User: The target is the Cu/Ag efflux protein CusF from Roseiarcus: MRRLRPVAMAIVALGLATSLAGGQEATSGIFAGHGRVEAVAPGTGALTIVHDDIEGFMPAMEMMYKVKTPDLSRDLRPGDAIDFKIDASTYTVIQVTRVLGAK

The starting nanobody, numbered sequentially, is: QVQLQESGGGLVQAGGSLRLSCKASGIAVSSVGVTWYRQAPGKERELVALISRLGSTFTVDSVKGRFTISRDNVQNTVYLEMNNLKPEDTAVYYCNAKDYRLVEEYWGQGTQVTVSS

Backbone model:
Amino acid sequence: MRRLRPVAMAIVALGLATSLAGGQEATSGIFAGHGRVEAVAPGTGALTIVHDDIEGFMPAMEMMYKVKTPDLSRDLRPGDAIDFKIDASTYTVIQVTRVLGAK
Amino acid sequence: QVQLQESGGGLVQAGGSLRLSCKASGIAVSSVGVTWYRQAPGKERELVALISRLGSTFTVDSVKGRFTISRDNVQNTVYLEMNNLKPEDTAVYYCNAKDYRLVEEYWGQGTQVTVSS
């Protein structure tokens, strides 16, 4: 999850229970998404992504996500098409691959 | 200077409704993503609903079907309409605005919602 300021007021990412999670009123699990990088936050590596519908988790929208480690987004630039995986319980990108040749 | 001011909180019976308002100044709500968070005593702050800069919305499953986020660009205000309130919805509700391009965010001061059984 991106923070516009690197302050401790980060988004608390709670997902809704699927049949597996059931608790916490939050979505859990790993979801696959596709989108285009809009911005990469300096320092934290948080990704702003304009993405397609992420079935079962998030509709198509522009959203900032945290990254599990800054290395995941180090080589990404605005305009890159990406496939990615999100941990829904934390709103965190845990895997990202640049899609070459995509529109 | 950017400011967000929440209002509309209060005490309500279970099953009741409230509408929270987040009035912005110093930014246009149409130019940012706006998120409602809540924090109950002793718990971490959690995301409740968001509306993206372009108007797409997301609500967490625990409130889906009960809470609706919306935006009024003329009033420069984002709303959280809360229906069928439950005691577990009791929390301080915070408005947050994110300028995704500049990676800047702003917080309101919070408004208390208390749902009695």

Advisor: All structures and binding effects here are predicted from modelled interfaces, not measured.

User: In the first trial, is F58R predicted to give a stronger binder, a weaker one, or no change?

Advisor: A weaker binder. In CDR2, F58 lies against the target's F57, M58, P59 and Y91. The arginine variant has no reliable pose, perhaps because a charge suits this greasy patch poorly.

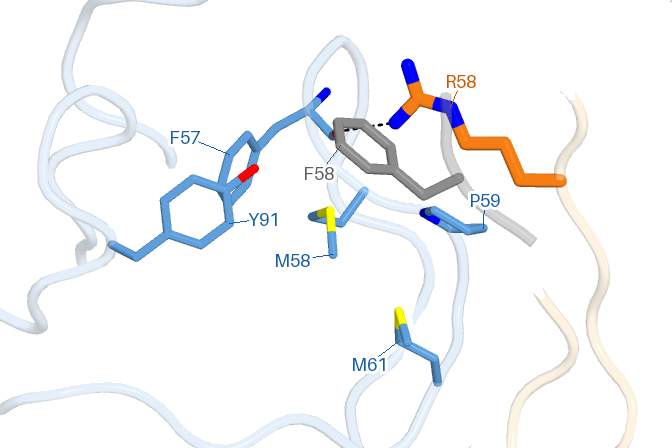
F58R beside target F57, M58, P59, M61 and Y91, with the old side chain gray, the new orange and target residues blue. These views use one predicted model apiece and draw its polar contacts as dashes; the text counts only contacts that most of the models share.

User: Does S52F+R53S+E105R give better predicted affinity than the incumbent, the best design so far?

Advisor: No, poorer. R53 forms a salt bridge with target E62, S52 grazes target M61 and E62, and E105 has no lasting contact. Serine cannot keep that bridge, but the new pose is uncertain and no single mutation can be blamed.

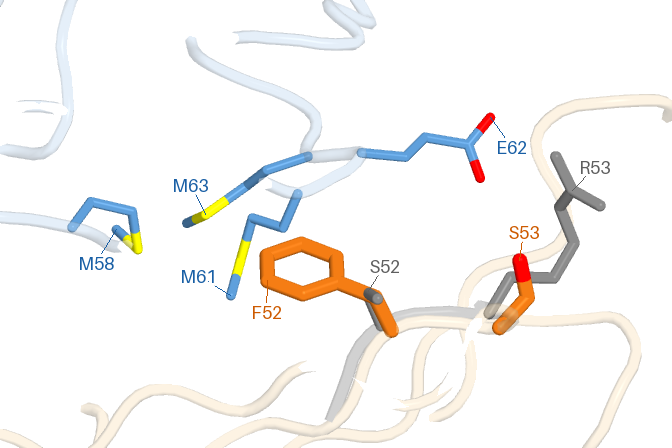
S52F and R53S overlaid on the earlier pose, near target M61 and E62.

User: Would Y106M make modelled binding worse or better?

Advisor: Neither. The pose shifts, but neither residue at this CDR3 position holds a contact with the target. The starting design stays.

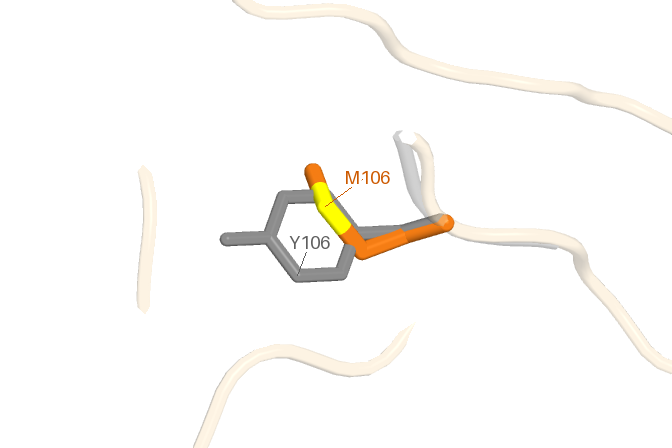
Y106M, with the old binder overlaid on the new pose and no target residue nearby.

User: How does S52R affect the computed favourability of binding?

Advisor: It goes down, and the binder cannot be placed with confidence. Arginine might seem a partner for target E62, but it may be too bulky for the space serine occupies.

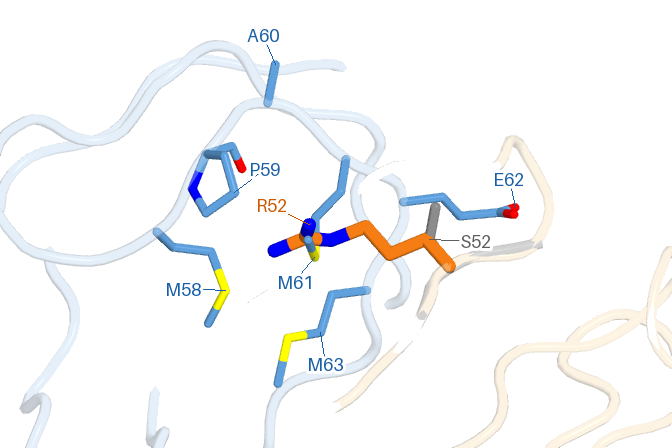
S52R overlaid on the earlier pose, near target M61, E62 and M63.

User: Does predicted binding rise after S56Y+E104M+Y106S?

Advisor: No, it falls. Only S56 has a steady contact beforehand, with target M61. Tyrosine could crowd that spot, though three mutations and an unresolved pose leave the cause open.

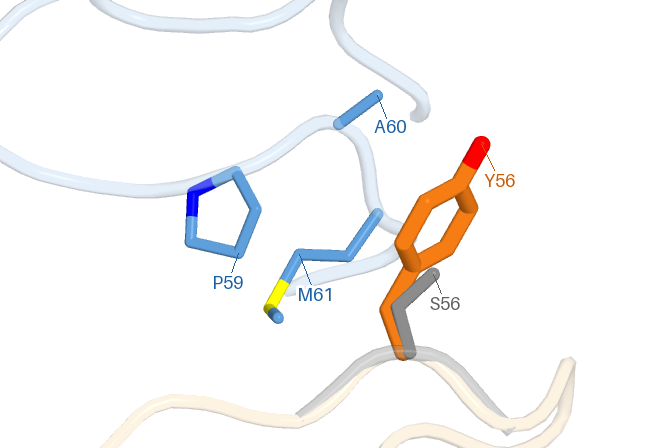
S56Y overlaid on the earlier pose, near target P59, A60 and M61.

User: Where do the predictions put S52T+Y100V+E104Q: stronger, weaker or unchanged?

Advisor: Weaker, with no dependable pose. Y100 in CDR3 spans the target's T48, E62, M63 and M64. Valine probably covers less of that surface, although the other mutations may contribute.

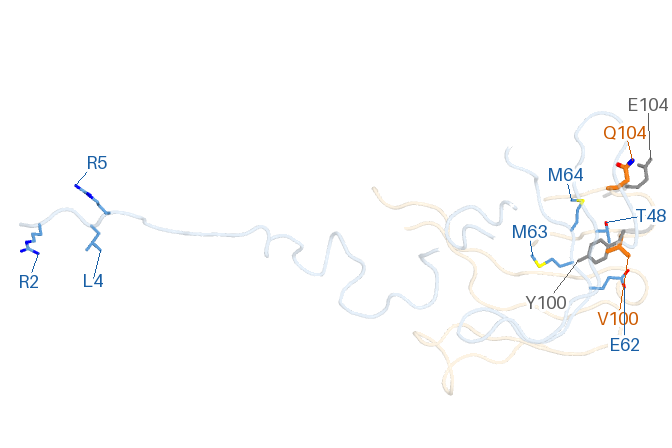
Y100V and E104Q with target T48, E62, M63 and M64.

User: Does S56V improve on the incumbent's predicted affinity?

Advisor: Yes, and it becomes the incumbent. Like serine, valine rests against target M61, though the pose shifts. A small hydrophobic side chain plausibly suits methionine better than a hydroxyl does.

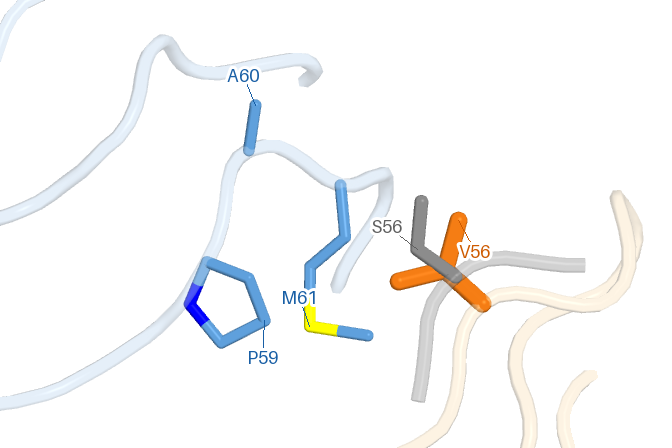
S56V beside target P59, A60 and M61.

User: Would R53L+Y100R be expected to bind worse or better?

Advisor: Much worse. Together they remove the salt bridge to target E62 and the ring lying across target T48, E62, M63 and M64. No convincing pose emerges, and their effects cannot be separated.

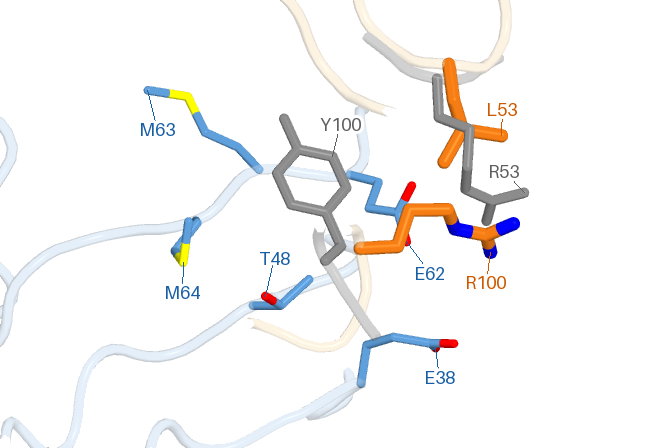
R53L and Y100R overlaid on the earlier pose, near target T48, E62, M63 and M64.

User: What does S52D do to the computed favourability of binding?

Advisor: It goes up, so S52D joins S56V in the incumbent. Where serine only brushes the target, aspartate sits against M61 and hydrogen-bonds to the backbone of E62. That bond seems to outweigh any repulsion between the two acids.

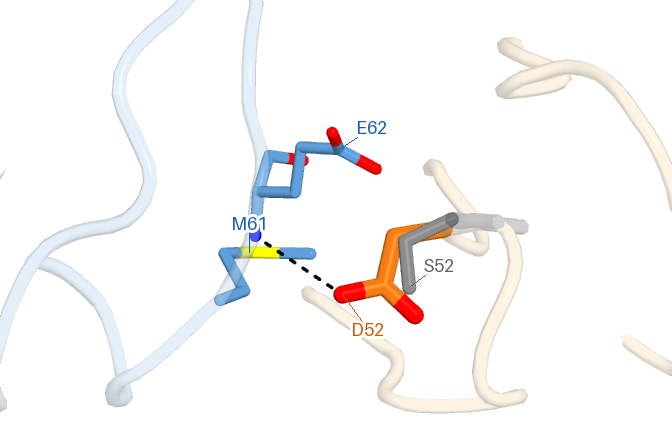
S52D beside target M61 and E62.

User: Does modelled binding rise with V56L+R101G?

Advisor: No, it falls sharply. Leucine still meets target M61, and position 101 still skims target A39, but D52 loses its hydrogen bond to the target's E62 backbone. The larger leucine might displace CDR2, or glycine might loosen CDR3.

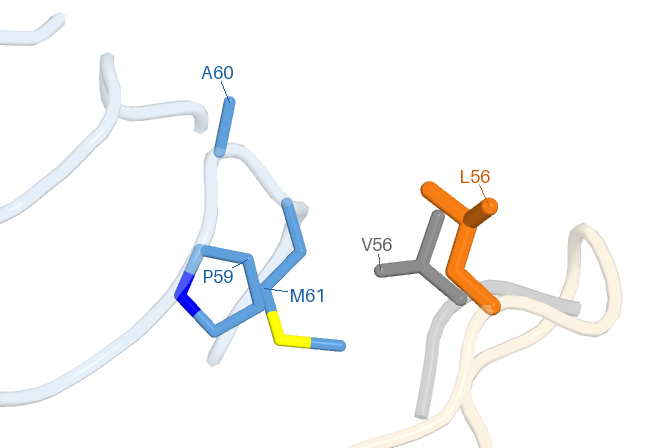
V56L beside target P59, A60 and M61.

User: Is D52T predicted to be stronger, weaker or no different?

Advisor: Weaker. Threonine keeps the contact with target M61 but loses the bond to the E62 backbone, supporting that bond's importance. The binder's F58 also loses contact with target P59 and M61, while its V103 gains target A46.

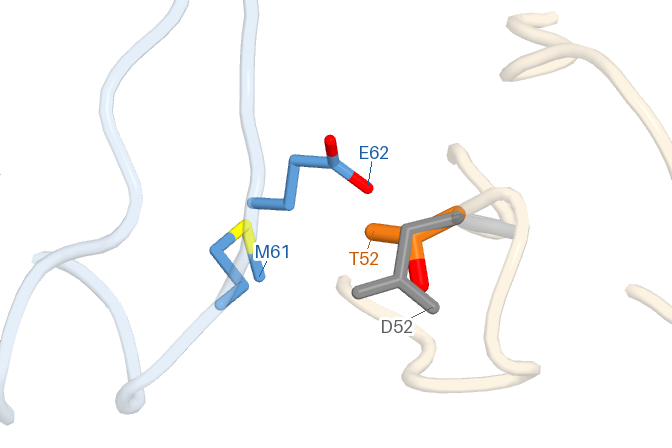
D52T near target M61 and E62, with the old binder overlaid on the new pose.

User: Does Y100N+E105G have better computed affinity than the incumbent?

Advisor: No, far poorer, and its pose is uncertain. Y100 bonds to target T48 through its backbone and covers T48, E62 and M64, while E105 has no stable contact. Losing the ring is the likelier cause, though it is not tested alone.

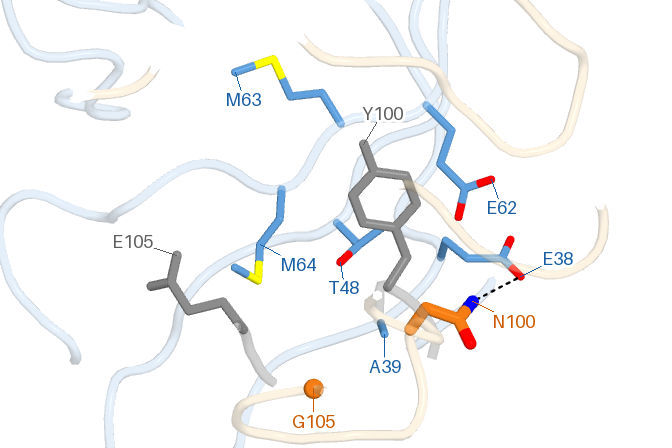
Y100N and E105G with target T48, E62, M63 and M64.

User: Would F58H+R101L+E104I make predicted binding worse or better?

Advisor: Better, and all three carry forward. H58 keeps most of phenylalanine's contacts, gives up target P59 and adds a hydrogen bond to target Y91. L101 settles against target E38, where arginine only grazes A39, and I104 now brushes target M64. The binder's V56 also gains target P59, and its V103 gains target V40 and A46. The credit belongs to the set.

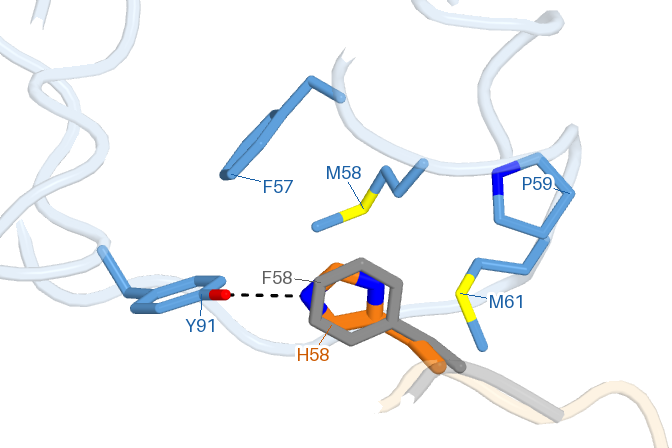
F58H among target F57, M58, P59, M61 and Y91.

User: How does the computed favourability of binding respond to D99Y?

Advisor: It drops steeply. D99 only just reaches target M64, and tyrosine holds no contact. However, the binder's Y100 loses a hydrogen bond to the target's E62 backbone, and its V103 leaves target A39 and V40. This suggests D99 helps shape CDR3.

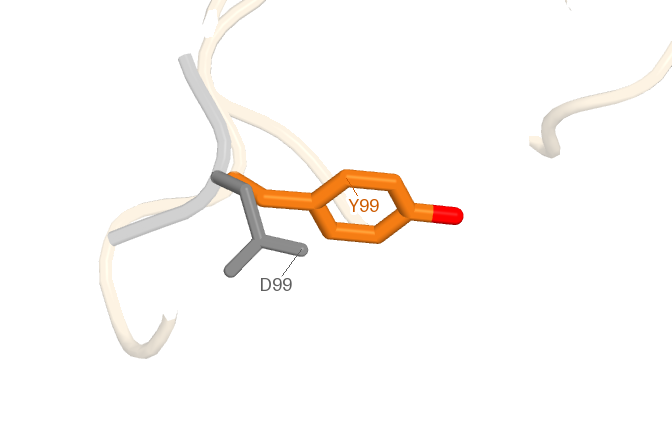
D99Y, with no target residue close enough to draw.

User: Does predicted binding rise after L54A+K98Q?

Advisor: Yes, giving a new incumbent. Position 54 stays clear of the target, Q98 lies against target M64 as lysine does, and the binder's E105 now meets M64 too. A neutral residue may suit that methionine better, but neither mutation is isolated.

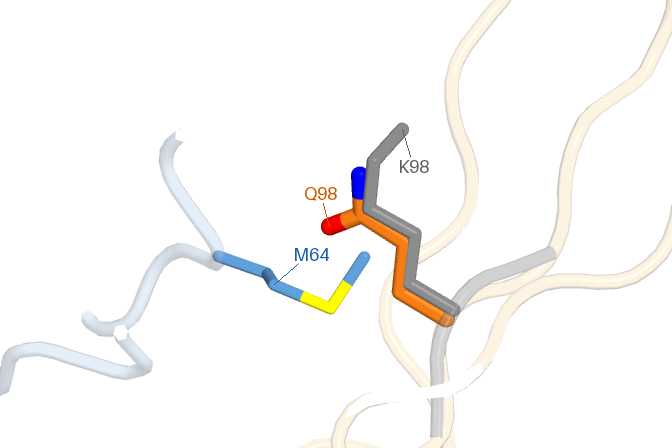
K98Q beside target M64.

User: Is V56S+Y100L+I104K a stronger binder, a weaker one or unchanged in the predictions?

Advisor: Much weaker. S56 gains a hydrogen bond to the target's A60 backbone but loses P59. L100 keeps its backbone bond to target T48, yet loses M63 and the bond to the E62 backbone. K104 no longer reaches target M64, and the binder's L101 leaves target E38. Several of these losses may contribute.

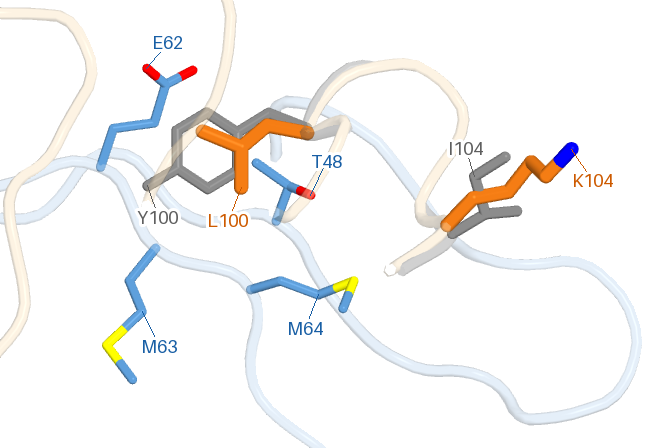
Y100L and I104K with target T48, E62, M63 and M64.

User: Does L101V give better predicted affinity than the incumbent?

Advisor: No, about equal, so L101 stays. Valine trades the contact with target E38 for a light touch on A39, suggesting that the E38 contact matters little.

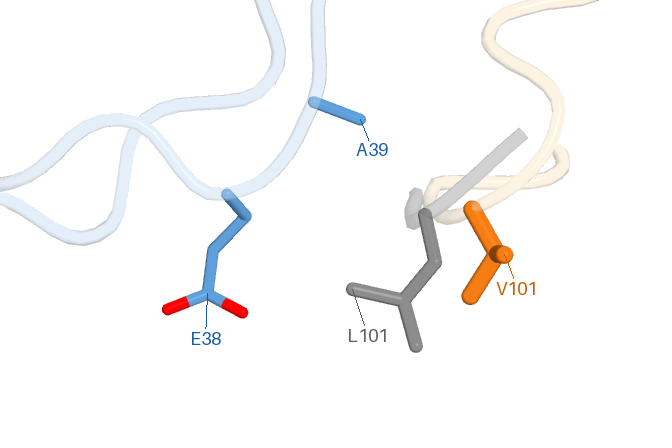
L101V near target E38 and A39.

User: Which design is best overall, and what does this target want?

Advisor: The best carries S52D+L54A+S56V+F58H+K98Q+R101L+E104I, has a confidently modelled interface and is predicted to bind far better than the start: QVQLQESGGGLVQAGGSLRLSCKASGIAVSSVGVTWYRQAPGKERELVALIDRAGVTHTVDSVKGRFTISRDNVQNTVYLEMNNLKPEDTAVYYCNAQDYLLVIEYWGQGTQVTVSS

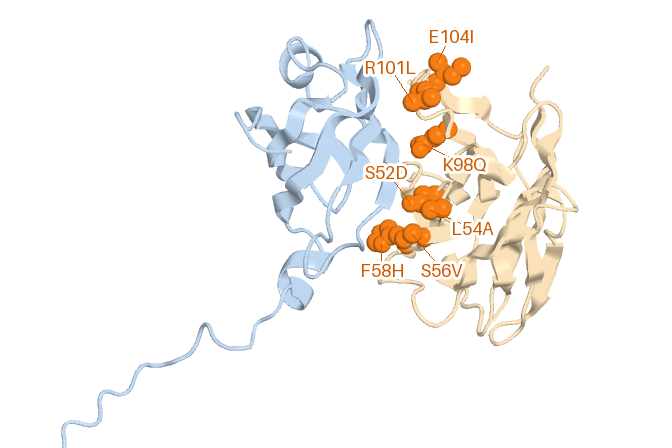
The final complex, with the target pale blue, the binder pale orange and side chains that differ from the start as orange spheres.

The predictions favor covering the target's methionine-rich stretch from M58 to M64 while hydrogen-bonding to its E62 backbone. In CDR2, that means aspartate at 52, a compact hydrophobic valine at 56 and a ring at 58, where histidine can also bond to target Y91. R53 supplies a salt bridge to target E62, while the binder's L47 and L50 cover target Y91 and M61/M63 respectively.

In CDR3, they favor tyrosine at 100 across target T48 and E62 to M64, with D99 apparently supporting the loop. Neutral Q98 meets target M64, V103 covers target A39 to A41 and A46, and position 101 accepts leucine or valine.

The mutations to avoid are arginine at 52 or 58, threonine in place of D52 and tyrosine at 99. Replacing R53 or Y100, or going larger than valine at 56, also accompanies weaker predicted binding, though that evidence comes only from combined mutations.